Designing a nanobody against a Streptomyces ANTAR domain-containing protein

The target, an ANTAR domain-containing protein from Streptomyces: MRAGEVAWGDDLLDPAVVELRAEIARLRRGLSDRAVIDQALGMMMALVPCPHEQAGDLLMDVARRCGLSRREVAVALVATSEGSPFPEHLDHALRGALRRLHKAEGKS

The starting binder, a 125-residue nanobody: EVQLVESGGGLVEAGGSLRLSCVASGLFARFYDRAWFRQVPGQEREFVSHIRVDDGSTYYADSVKGRFTISRDNAKNAMYLQMNELKPDDTAVYYCAALLLGNPDYRRASAYRFWGQGTQVTVSS

Computed backbone of the complex, before any changes:
């Protein structure tokens, strides 16, 4: 029996290594959450087009209408860009938000 | 992010018919109303027809009303212009264009963000 076979398991079972791997996973999830919101903002900026602040307002408007968080809406929007069907409630909320956007900008 | 491709142009005798097609692609194409404009060299683009994606409402320039019909197939992201009783004055490059829904300026070419490359329609006498 070689020490190398036991050593393979030691790194994976070491409490310090397990805690470090858990922290890396938490940090990766945090980056992933921020990335998905940024992707959704980019989608909104391209759609109108509009500046970043207005894209944030649009995303928030959609989130409020859907009863979802900004992150939840962002996840759903990014999923549609990856081939998922466009959810009906998201579609409806976005159409409403776009109409309100033009009223806010187009009238004196 | 919305690409538009026209087809169906060609040469036809006066009194004949053509059907133009415009296929849209892009994640957000469903949020844009569609229109046809046409252009004769040396002139500005002229509004021809518009259709809303929400309720299917249609609008026409007076010069084509009764002869042209705009329609759409939302499942295919396609729009059509059926042109009947064609006249030599209808000769032009026809463009498909997309306008963000909610924008009221459907007759003004400068309001449209996305344009196809155009398809030539030539009506001979």
């Amino acid at each position: 029996m070689r020490a190398g076979e036991v050593a393979w398991g030691d790194d994976l079972l070491d409490p310090a290594v397990v805690e470090l791997r858990a922290e890396i996973a938490r940090l990766r999830r945090g980056l992933s959450d921020r990335a998905v919101i940024d992707q959704a903002l980019g989608m909104m900026m391209a759609l109108v087009p509009c500046p970043h602040e207005q894209a944030g307002d649009l995303l928030m408007d959609v989130a409020r209408r859907c009863g979802l968080s900004r992150r939840e809406v962002a996840v759903a929007l990014v999923a549609t860009s990856e081939g998922s069907p466009f959810p009906e409630h998201l579609d409806h909320a976005l159409r409403g938000a776009l109409r309100r956007l033009h009223k806010a900008e187009g009238k004196s | 992010e919305v690409q538009l491709v026209e087809s169906g142009g060609g040469l036809v005798e006066a009194g004949g018919s053509l059907r133009l097609s415009c296929v849209a692609s892009g994640l957000f194409a469903r949020f844009y109303d569609r229109a046809w404009f046409r252009q004769v060299p040396g002139q500005e683009r002229e509004f021809v027809s518009h259709i809303r994606v929400d309720d299917g409402s249609t609008y026409y320039a007076d010069s084509v009303k009764g002869r042209f019909t705009i329609s759409r197939d939302n499942a295919k992201n396609a729009m059509y212009l059926q042109m009947n009783e064609l006249k030599p004055d209808d000769t032009a490059v026809y463009y498909c264009a997309a306008l963000l829904l909610g924008n009221p300026d459907y007759r003004r070419a400068s309001a449209y963000r996305f344009w196809g490359q155009g398809t030539q329609v030539t009506v001979s006498s």

The site on the target was largely helical. It combined nonpolar residues (M43, L47, V48, L94, L98 and, in loops, P49 and F86) with a charged stretch (D91, R95, R99) and nearby H102. Residues are numbered sequentially along each chain, without an antibody numbering scheme. All structures and binding changes described here were computed predictions, not observations. Each step altered the template, the best design up to that point, and was compared with it.

Step 1. R30Q/D54A/D105N was predicted to diminish binding greatly, and no reliable complex emerged. In the template, R30 in CDR1 had formed a salt bridge with target D91, and D54 in CDR2 had paired with target R95 and R99. D105 in CDR3 had no lasting contact. Because the charges were removed together, no single change could be blamed. The template was kept.

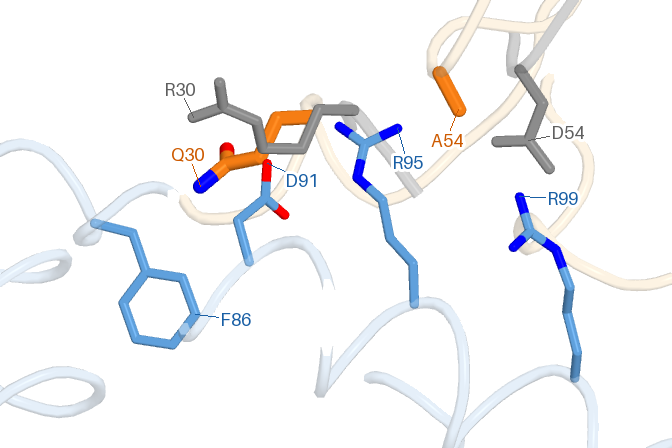
R30Q and D54A near target F86, D91, R95 and R99, with old side chains in gray, new ones in orange and target residues in blue. Dashes in these pictures mark polar contacts in a single prediction; the text follows the consensus of the predictions, so the two can differ.

Step 2. L27I, in CDR1, was predicted to leave binding about the same. Leucine had rested against target T80 and S81, whereas isoleucine reached only S81. Binder L101 also lost its backbone hydrogen bond to target H102. These contacts appeared to matter little, and the template stayed.

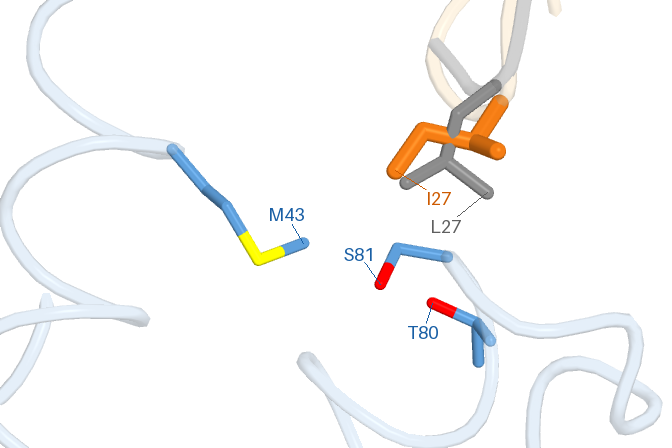
L27I beside target M43, T80 and S81.

Step 3. R30Q/R52N/L101I was expected to be a stronger binder and became the template. Q30 gave up the salt bridge to target D91 and the contact with F86, but kept a backbone hydrogen bond to R95 without placing a positive charge beside it. In CDR2, N52 grazed target R99, where R52 had made no steady contact. In CDR3, I101 lay against target R95 and L98, as leucine had. Reduced charge repulsion may have helped, but this step could not separate the contributions.

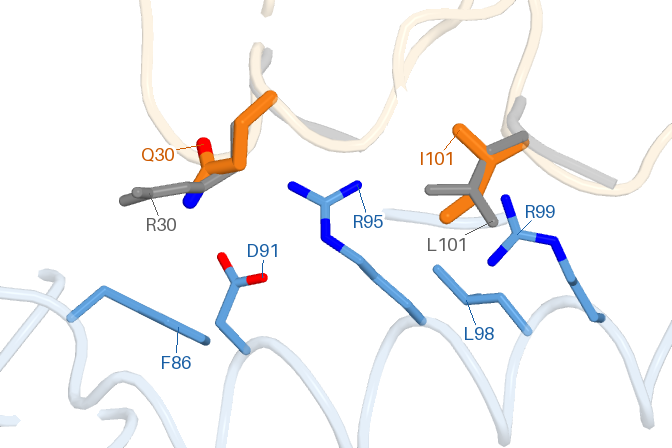
L101I and R30Q with target F86, D91, R95, L98 and R99.

Step 4. L100N, in CDR3, was predicted to diminish binding sharply and was discarded. The model could no longer place the nanobody with confidence. Leucine had nestled among target L47, V48, L98 and H102, and this mostly nonpolar patch probably offered too few hydrogen-bonding partners for an amide.

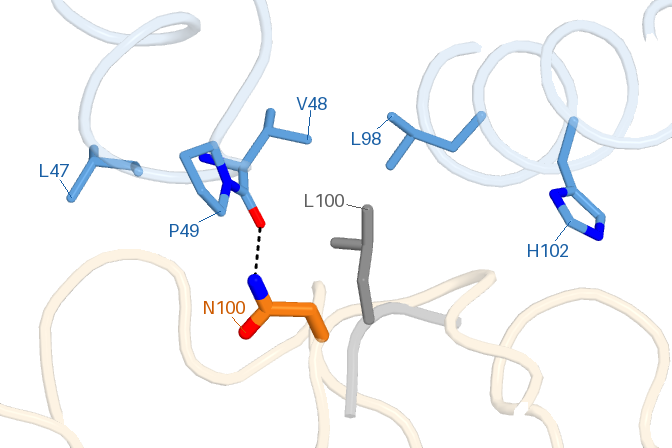
L100N among target L47, V48, P49, L98 and H102.

Step 5. With Y32G, in CDR1, a much weaker binder was expected, and its position on the target was uncertain. Tyrosine had leaned on target L47 and hydrogen-bonded to its backbone. Glycine has no side chain to do either and may also have loosened the loop. The template retained Y32.

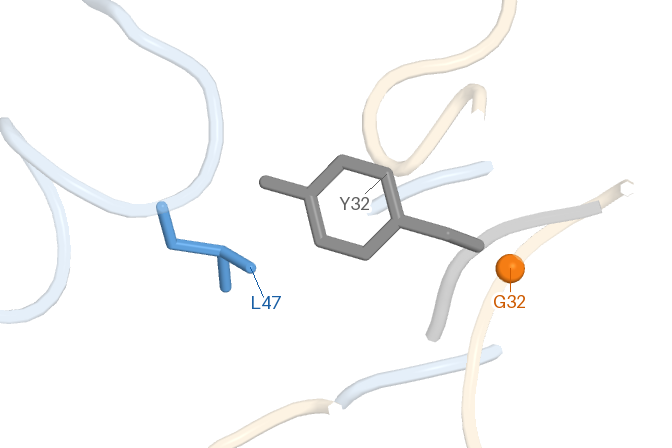
Y32G near target L47, with the variant laid onto the earlier design's pose.

Step 6. L27F/F31L/Y32S, all in CDR1, was predicted to diminish binding severely, leaving no dependable pose. L27 had touched target S81, F31 had spread across target F86, D91, L94, R95 and L98, and Y32 had held target L47. Losing the aromatic rings at 31 and 32 was a plausible cause, although the effects were confounded. None of these changes was kept.

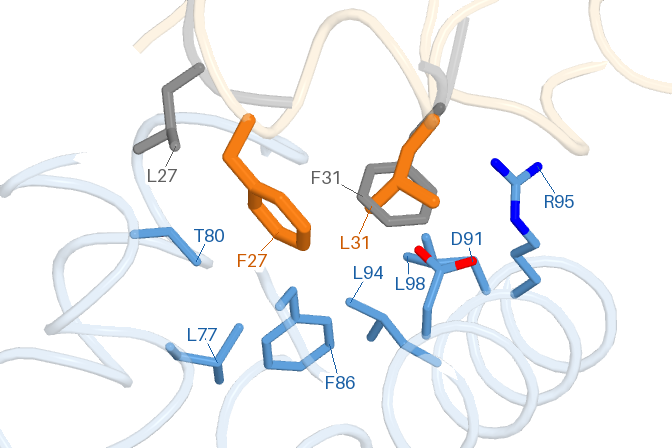
F31L and L27F with target L77, T80, F86, L94 and L98.

Step 7. L100I was predicted to boost binding and entered the template. Isoleucine kept leucine's contacts with target V48 and L98 but dropped those with L47 and H102. Elsewhere, binder F28 exchanged target M44 for T80, and binder Q30 gained a hydrogen bond to target D91. Unlike asparagine, isoleucine preserved the nonpolar character of the position, and its branching near the backbone may have seated the loops better.

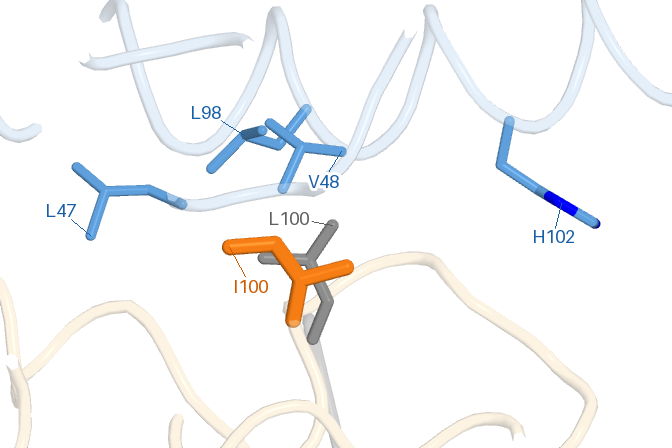
L100I among target L47, V48, L98 and H102.

Step 8. F31Y was expected to be a far weaker binder and was set aside. The added hydroxyl hydrogen-bonded to target D91, but the ring lost target F86. Binder F28 also lost F86, and binder Q30 lost its own bond to D91. The new polar contact apparently could not repay the disturbed packing.

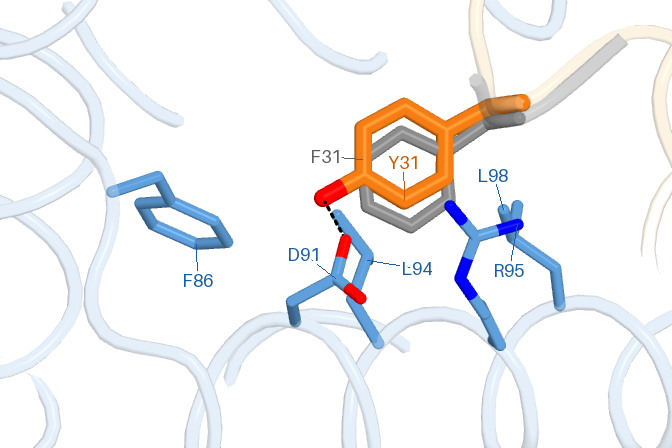
F31Y with target F86, D91, L94, R95 and L98.

Step 9. D54A was predicted to boost binding, giving a new template. The salt bridges to target R95 and R99 disappeared, alanine only brushed D91 and R95, and the nanobody shifted. Binder Q30 now met target T80 and hydrogen-bonded to the F86 backbone, while binder F31 reached target L47. Binder L27 lost target T80, and binder F28 lost L77 and T80. Releasing the salt bridges may have allowed a better overall fit. The same change had been part of the much weaker variant in step 1, so a combination can be a poor guide to its members.

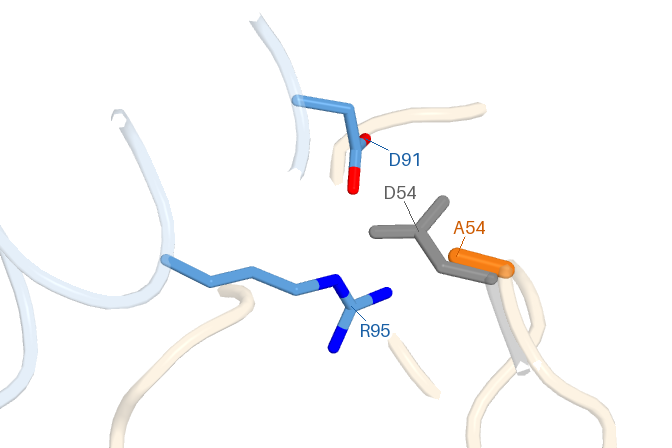
D54A near target D91 and R95, with the old binder laid onto the new pose.

Step 10. For G102L, in CDR3, the model predicted greatly diminished binding and found no convincing complex. Glycine had just skimmed target R95, L98 and R99. There may have been no room for a side chain, or the loop may have needed a backbone shape that glycine adopts most easily. G102 was retained.

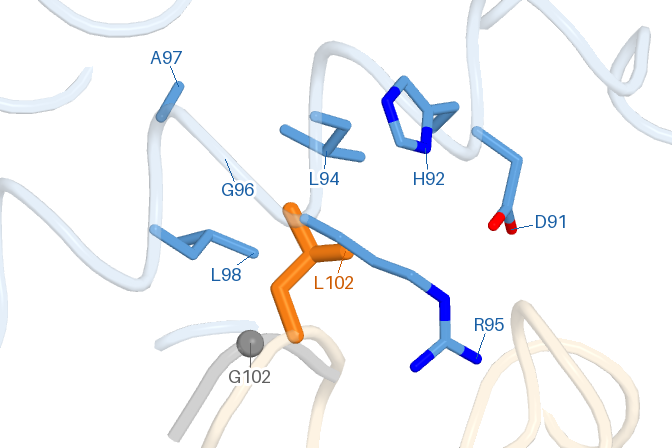
G102L near target L94, R95, G96 and L98, with the variant laid onto the earlier design's pose.

Step 11. L27I, tried in the current template, was expected to bind about equally well and was not adopted. Contact with target S81 became marginal, while binder F28 picked up target A46. As in step 2, this position seemed indifferent to the choice of isomer.

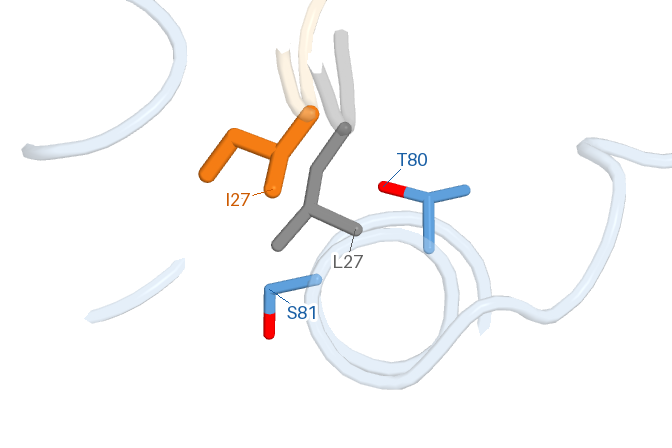
L27I beside target T80 and S81.

Step 12. Y32F was expected to be a weaker binder, so tyrosine stayed. Phenylalanine lay against target L47 but lacked the hydroxyl to bond with its backbone, and binder F31 lost contact with L47. The decline was milder than with glycine, suggesting that both ring and hydroxyl contributed.

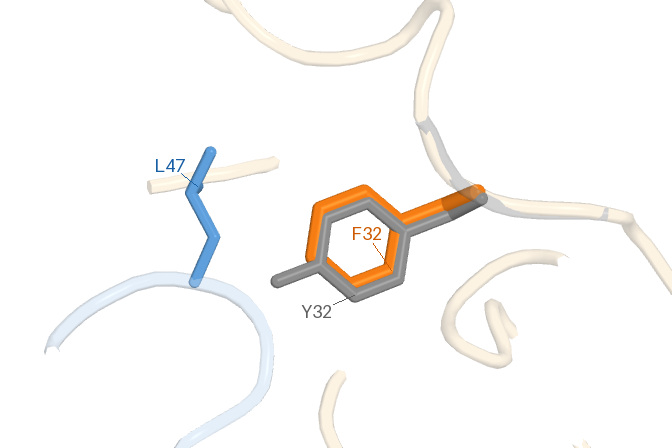
Y32F beside target L47.

Step 13. The reversion I101L was predicted to diminish binding markedly and was rejected. Leucine kept target R95 and L98 but lost L94. CDR1 also traded away the contacts gained in step 9 for its earlier ones with target L77 and T80. This isolated one change from step 3 and suggested that, at least in this template, isoleucine's shape supported the whole arrangement.

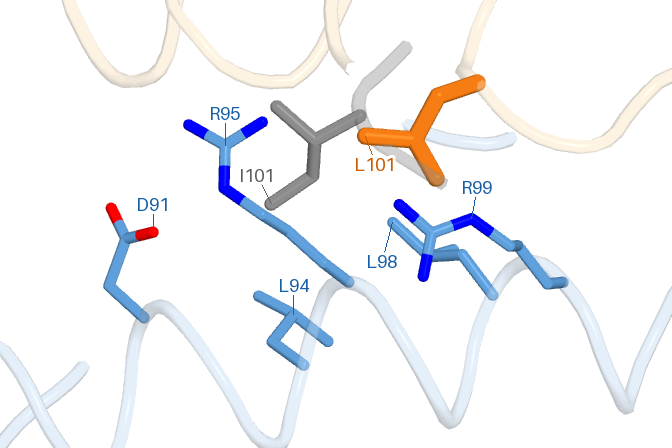
I101L with target D91, L94, R95, L98 and R99.

Step 14. N52W was expected to be a much weaker binder, and the template stood. Asparagine had by now formed a hydrogen bond with target R95, whereas tryptophan found no steady partner. The nanobody shifted, and binder Q30 and F31 lost their gains from step 9. A small polar side chain seemed to suit this position better than a bulky one.

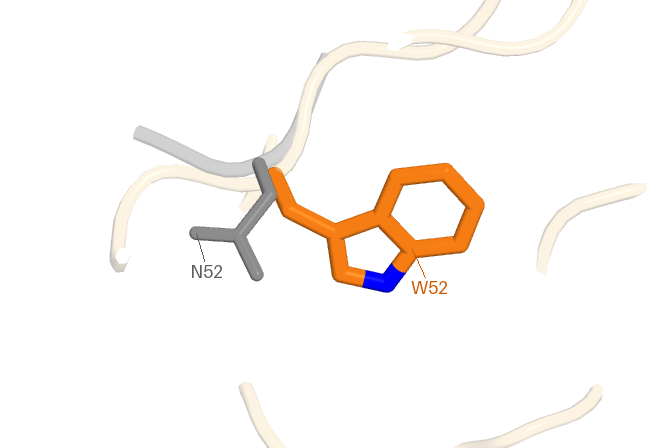
N52W, with the old binder laid onto the new pose and no target residue close enough to be drawn.

Step 15. A steep loss of binding was predicted for Y32L, with no trustworthy pose, and it was dropped. Leucine could not replace tyrosine's hydrogen bond to the target L47 backbone. It also fared worse than phenylalanine, implying that a flat aromatic ring mattered beyond nonpolar character alone.

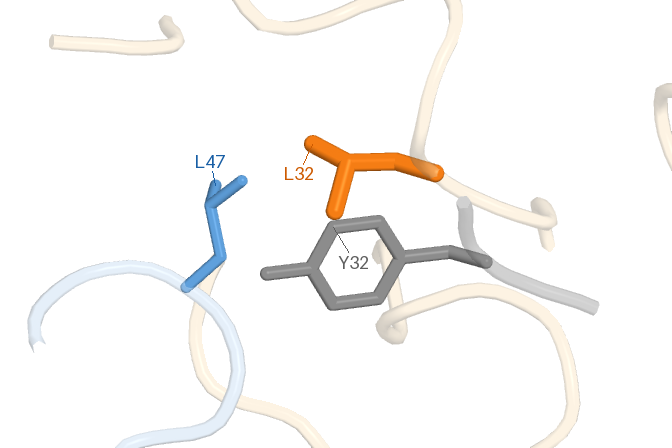
Y32L beside target L47.

Step 16. G102D was predicted to diminish binding greatly, left the complex poorly defined and was not kept. Glycine had lain close to target R95, L98 and R99, but offering the arginines an opposite charge brought no benefit. Together with G102L, this pointed to a constraint of space or backbone shape.

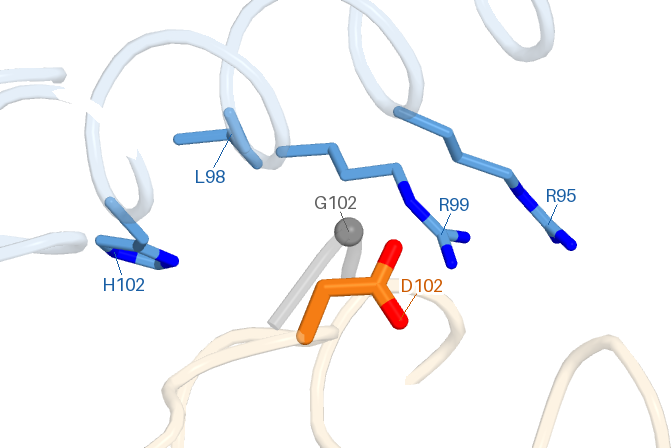
G102D near target R95, L98, R99 and H102.

The best design was the template from step 9. It carried R30Q/R52N/D54A/L100I/L101I and was expected to be a far stronger binder than the starting nanobody, with a confidently modelled interface.

The final sequence: EVQLVESGGGLVEAGGSLRLSCVASGLFAQFYDRAWFRQVPGQEREFVSHINVADGSTYYADSVKGRFTISRDNAKNAMYLQMNELKPDDTAVYYCAALIIGNPDYRRASAYRFWGQGTQVTVSS

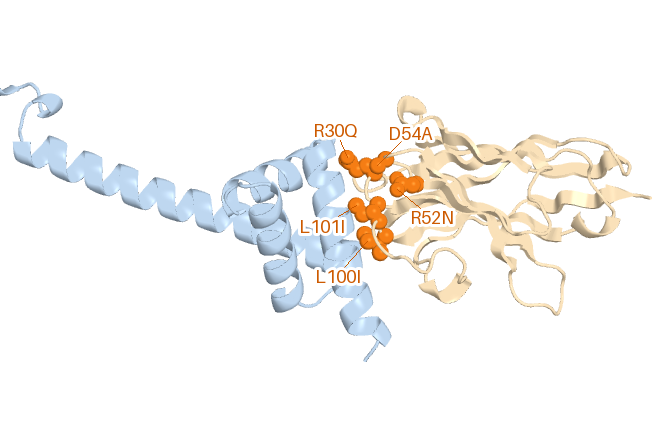
The whole final complex, with the target in pale blue, the binder in pale orange and side chains that differ from the start as orange spheres.

Against this target, the predictions favored a closely fitted nonpolar core. Binder F31 covered target L47, L77, T80, F86 and L94, with binder F28 alongside on M43 and S81. Isoleucine was preferred at binder position 100, against target L47, V48 and L98, and at 101, against L94, R95 and L98. Position 32 called for tyrosine, with both its ring and its hydrogen bond to the target L47 backbone, and position 102 for glycine. Position 27 accepted leucine or isoleucine.

Around this core, the favored design used neutral polar side chains, Q30 for the target F86 backbone and N52 for target R95, with a small alanine at 54. Binder D33 paired with target R95, D105 bonded to target H102, and R113 to the backbone of target A46 and L47, although none of these was tested alone. The predictions argued against an amide at 100, a hydroxyl on the ring at 31, a nonaromatic residue at 32, tryptophan at 52 and added bulk or charge at 102. They also cautioned against valuing a salt bridge or hydrogen bond above the fit of the surrounding surface.